Client: My target is a YadA C-terminal domain-containing protein from Histophilus somni. The site is a stretch of beta sheet with neighboring helical and loop residues.

The target sequence is: MGGEIKIDGEKGIITVPDIKPTTPGSAVVNKNYVDGRNNELRTQLNNTDRNLRAGIAGANAAAGLTSVSMPGKSMLAISAAGYGGENAMAIGYSRMSDNGKIMLKFQGNRNSQGKMAGSVSIGYQW

My starting design, an 87-residue minibinder, is: SNKLVIITMKFEFDEDDYEDGELTEKALDKMYKKSVKELDKLGPKSKEIKKIVKKYKKKLKKDRKNLFALIFTLGDALWEIVKVLNQ

Consultant: The structures and outcomes here are all predictions, with no binding measurements behind them. The binder's first strand pairs, backbone to backbone, with the target strand from S74 to G82, while its third helix lies against the sheet. Each step modifies the best design so far and is compared with it.

Client: I begin with I6V/E12A. In the binder's strand, I6 rests against target N60 and E12 against target K73.

Consultant: This scores below the start, so neither mutation stays. Both new residues only graze the target, and binder F11 loses its packing against target L76. The shorter side chains may lack reach, though their effects can't be separated.

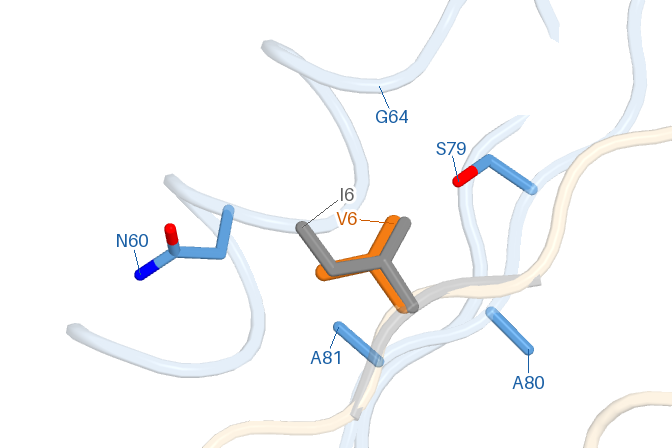
I6V near target N60, G64 and S79 to A81, with the old side chain gray, the new one orange and target residues blue. The close-ups each come from a single predicted structure, whose polar contacts are dashed; the description keeps to bonds found in a majority of the models.

Client: What about L67K/F72Y in the third helix? L67 brushes target L76, and F72 brushes target I91.

Consultant: Predicted affinity is about level, and the start is retained. Neither new residue holds a contact, and a few others disappear, including binder F11 and M31 against target L76. Those contacts apparently contribute little.

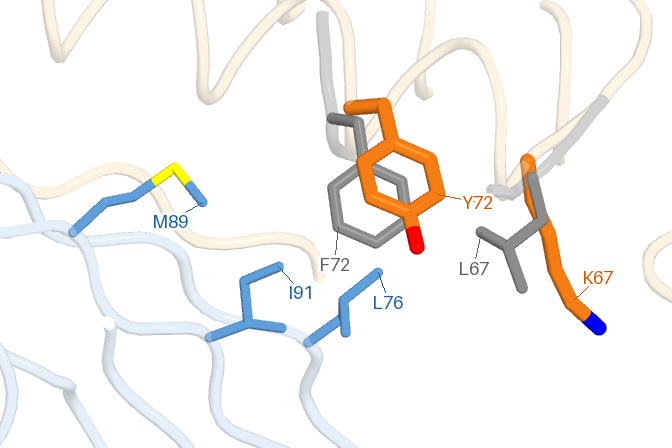
L67K and F72Y with target L76, M89 and I91.

Client: And F11L/G75A? Strand residue F11 pairs with and leans on target L76, while helix residue G75 lightly touches target I78 and M89.

Consultant: Predicted affinity falls sharply, and the pair is dropped. The binder can't be placed reliably, so contacts offer no explanation.

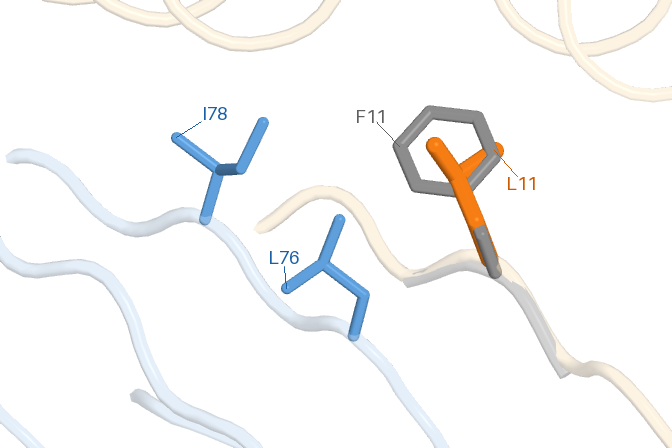
F11L beside target L76 and I78.

Client: Next is K10A/F13L, in the strand. K10 lies against target T66 and M75, and F13 makes a backbone hydrogen bond with target S74.

Consultant: It scores above the start and becomes the best design so far. A10 nestles against target M75 and A77, and L13 keeps the backbone bond, although binder F11 and M31 stop packing against target L76. A small residue at position 10 may let the strands fit more snugly, but F13L could also contribute.

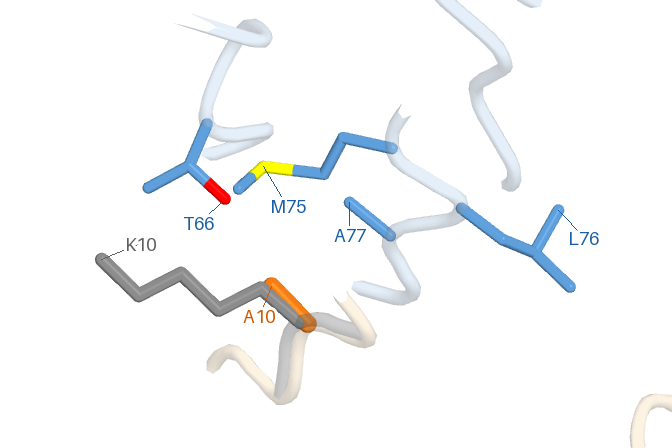
K10A among target T66, M75, L76 and A77.

Client: From there, how does I6K/D14T do? I6 contacts target N60, and loop residue D14 contacts target K73.

Consultant: Predicted affinity falls, so both are discarded. K6 reaches target N60 and A81, and T14 still meets K73. Contacts explain little, but removing a negative charge beside that lysine could cost something.

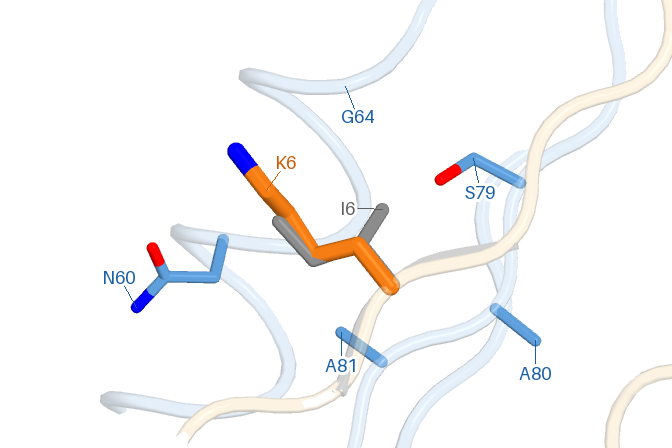
I6K with target N60, G64 and S79 to A81.

Client: What of V5S/A10I? In the strand, V5 pairs with target G82, and A10 sits against target M75 and A77.

Consultant: That scores far below the best design so far. S5 keeps the pairing, and I10 meets target T66 and M75. Binder L4, I6 and E12 lose their packing with target Y83, N60 and K73, while binder D76 gains a salt bridge to target R110. Bulk at position 10, or serine's weaker preference for strands, may unsettle the fit.

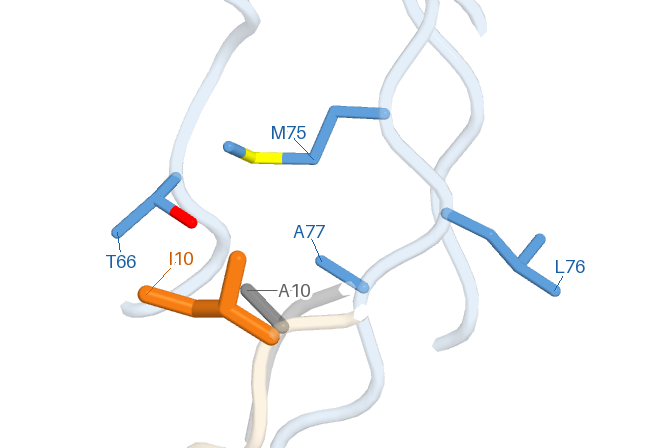
A10I beside target T66, M75, L76 and A77.

Client: Then K3Y/I6P? Loop residue K3 skims target G82 to G84, and I6 rests on target N60.

Consultant: There is a large fall in predicted affinity. Y3 lies against target Y83, but P6 makes only glancing contact, and binder V5 loses its backbone bond to target G82. Proline lacks an amide hydrogen and constrains the backbone, so it plausibly distorts the strand.

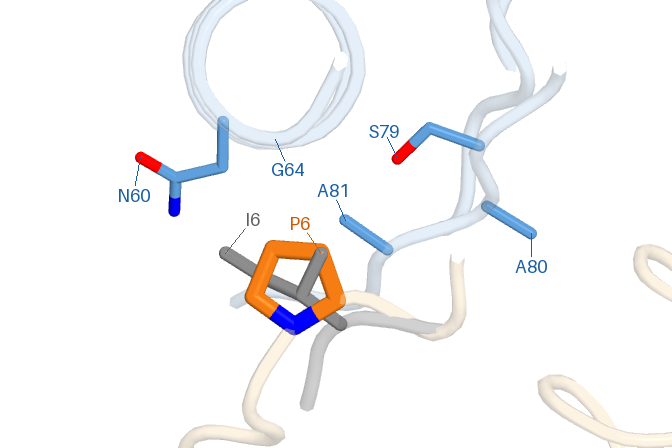
I6P near target N60, G64 and S79 to A81.

Client: How about V5L/L13S? These residues pair with target G82 and S74, at opposite ends of the strand.

Consultant: It scores far below the best design so far, with no dependable binding arrangement. Side chains may matter even where the backbone makes the bond, though either mutation could be responsible.

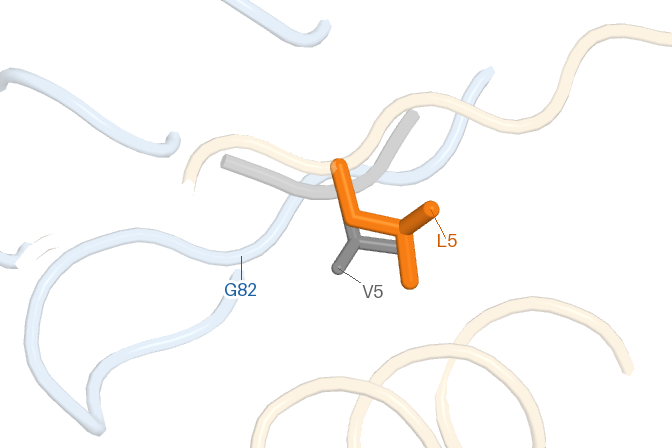
V5L beside target G82.

Client: And K3I/N86Y? K3 grazes target G82 to G84, and N86, in the binder's third helix, sits against G82.

Consultant: Predicted affinity falls steeply. The binder's placement is too uncertain to show why.

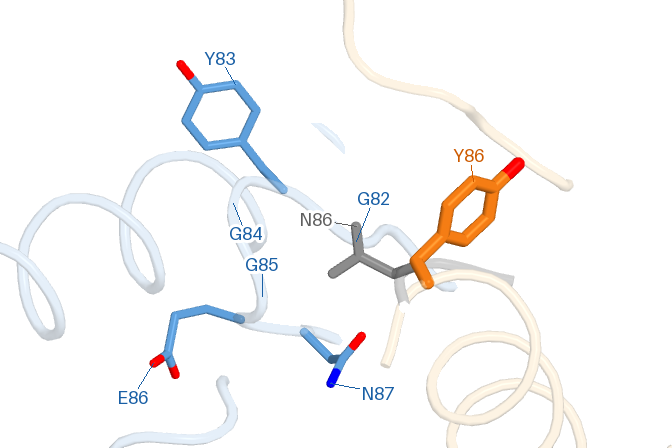
N86Y, overlaid on the earlier design's pose, with target G82 to N87.

Client: What does L74W do alone? L74 reaches from the third helix to target I78.

Consultant: The design scores far below the best so far. W74 still contacts I78, so my inference is that its large ring fits poorly between helix and sheet.

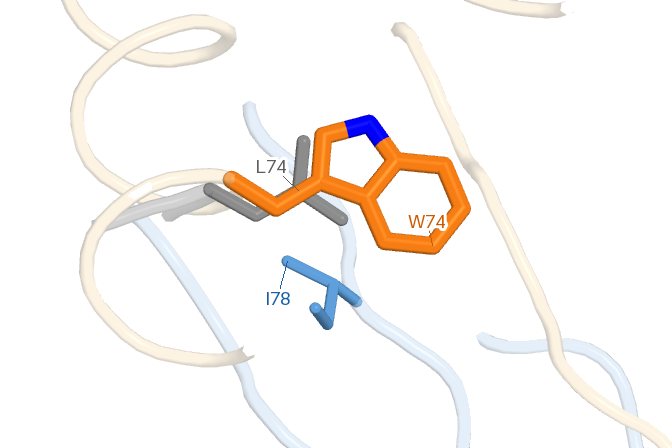
L74W beside target I78.

Client: Consider E12S/N86M. Binder E12 touches target K73, and binder N86 touches target G82.

Consultant: Predicted affinity falls a long way, and no trustworthy complex emerges. Both replacements of N86 accompany large losses, but each comes with another mutation, leaving the cause open.

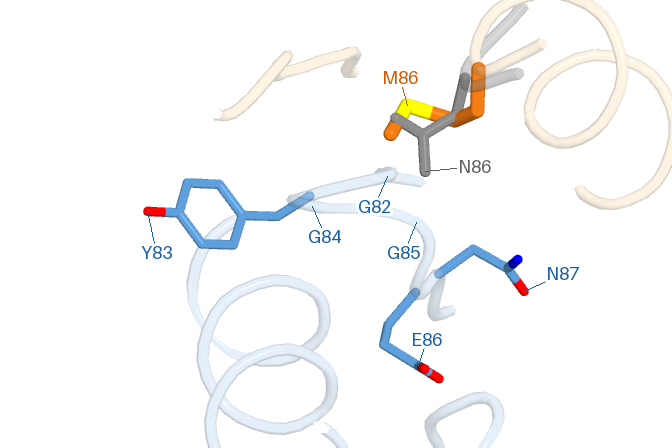
N86M with target G82 to N87.

Client: What happens with T8I/E12H? Strand residue T8 hydrogen-bonds to target S79 and the backbone of target G64, while E12 lies along target K73.

Consultant: This scores far below the best design so far, and its position on the target is unresolved. Isoleucine lacks threonine's hydroxyl, so lost hydrogen bonds are a reasonable suspect, though E12H may share the blame.

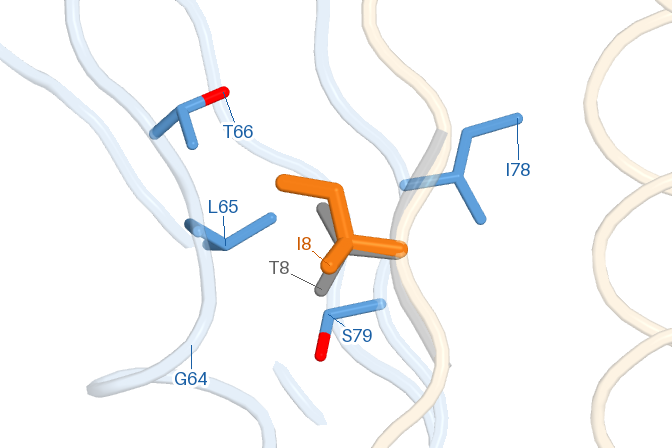
T8I among target G64 to T66, I78 and S79.

Client: And K3M by itself? That loop lysine only skims target G82 to G84.

Consultant: Predicted affinity falls. M3 skims the same residues, so contacts don't account for it. Lysine's charge or solubility may suit this loop.

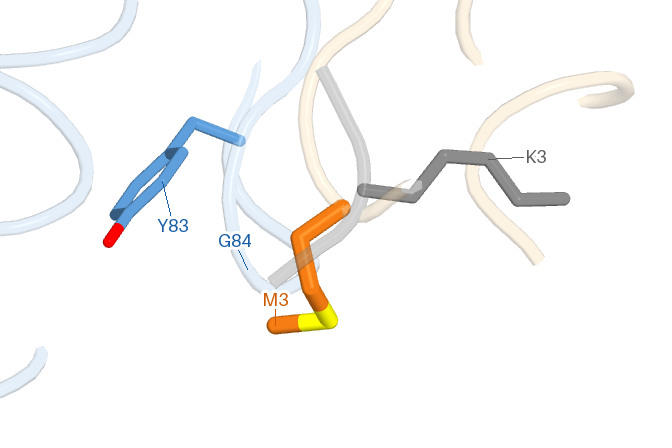
K3M near target Y83 and G84.

Client: How does E12D fare, given the contact between E12 and target K73?

Consultant: It scores below the best design so far, which still carries only K10A/F13L. D12 loses that packing and just brushes target S74 and M75. Since the charge is unchanged, glutamate's extra length probably matters.

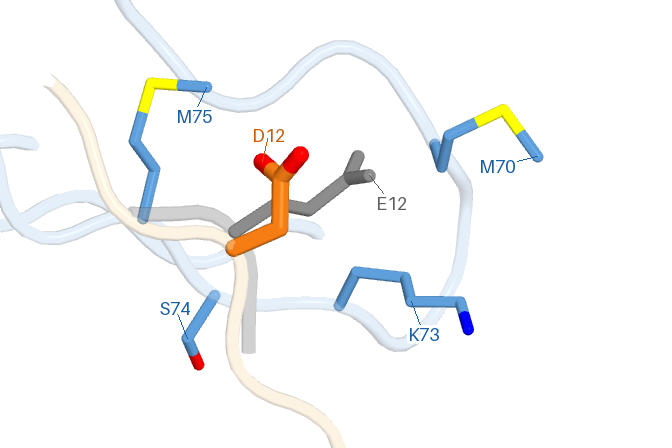
E12D with target M70 and K73 to M75.

Client: What about L74I, at the helix position facing target I78?

Consultant: Predicted affinity rises, and L74I is carried forward. I74 contacts the same target residue. Isoleucine has leucine's size but branches nearer the backbone, which may suit a space too tight for tryptophan.

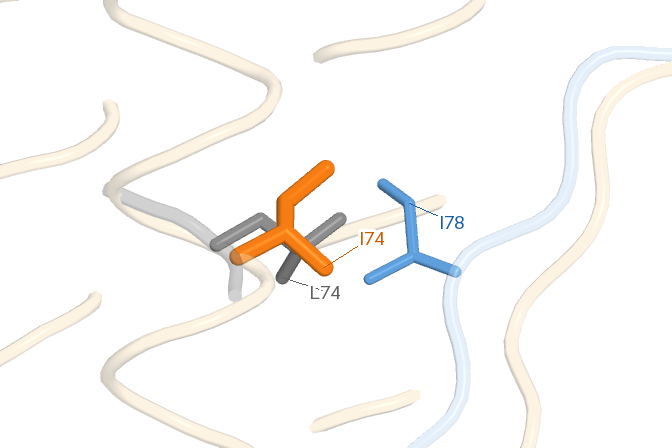
L74I beside target I78.

Client: Then I71L? In the current design, this helix residue touches target L76, I78 and I91.

Consultant: That scores below the best design so far, so I71 stays. L71 keeps only I78, although binder L13 picks up target L76. Isoleucine's shape seems to cover this hydrophobic patch more fully.

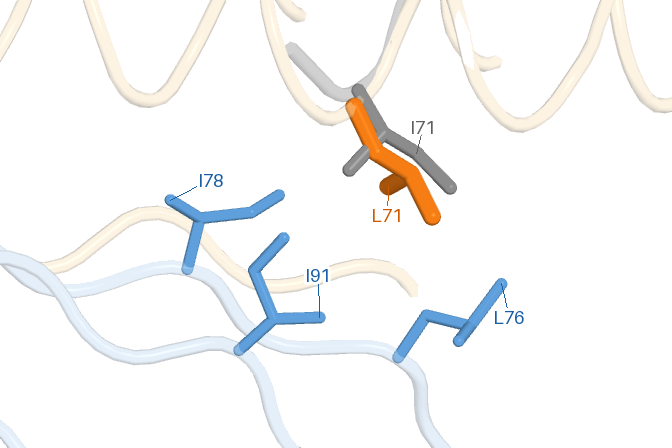
I71L with target L76, I78 and I91.

Client: And I7L/Y18F? The backbone of strand residue I7 bonds to target S79 and A80, and loop residue Y18 hydrogen-bonds to target S74.

Consultant: The pair scores above the best design so far, and both are kept. L7 preserves the backbone bonds, F18 has no lasting target contact, and binder N86 loses a hydrogen bond to the backbone of target E86. The contacts don't explain the gain, and neither mutation can be credited alone.

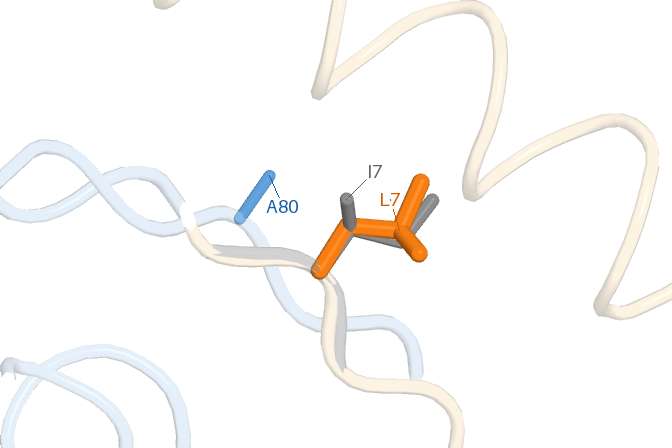
I7L beside target A80.

Client: What does L7A do? L7 bonds through its backbone to target S79 and A80.

Consultant: Predicted affinity falls, so leucine remains. A7 makes the same bonds, suggesting that a larger hydrophobic side chain helps support the strand.

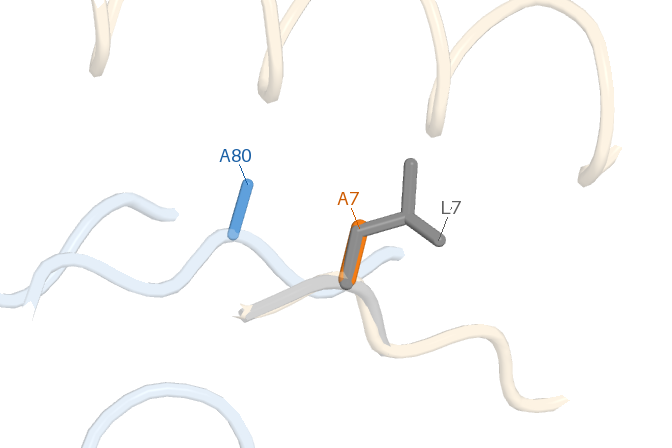
L7A beside target A80.

Client: Which design comes out on top?

Consultant: The one carrying I7L/K10A/F13L/Y18F/L74I. It scores far above the start, and its interface is predicted with confidence.

Its sequence is: SNKLVILTMAFELDEDDFEDGELTEKALDKMYKKSVKELDKLGPKSKEIKKIVKKYKKKLKKDRKNLFALIFTIGDALWEIVKVLNQ

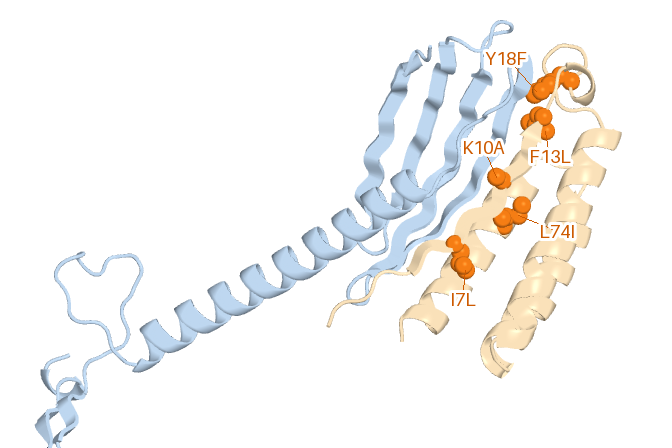
The final complex, with the target pale blue, the binder pale orange and side chains that differ from the start as orange spheres.

Client: So what does this target want from a binder?

Consultant: The predictions favor a strand that extends its sheet, with binder positions 5, 7, 9, 11 and 13 paired to target G82, A80, I78, L76 and S74. Along it, they favor a sizable hydrophobic residue at 7 and glutamate at 12, long enough to reach target K73. Isoleucine at 6, a hydrogen-bonding threonine at 8 and a small residue at 10 also look preferred, though that evidence comes from paired mutations.

On the helix, they favor isoleucine at 71 and 74, over the target's hydrophobic L76, I78 and I91. Binder L78, W79 and V82 extend the modelled interface, with W79 against target N87 to M89, N111 and S112, but no step varies them.

The predictions argue against tryptophan at 74 and shortening 7 or 12. Less certainly, they discourage proline in the strand, bulk at 10, and replacing binder K3, V5, F11 or N86.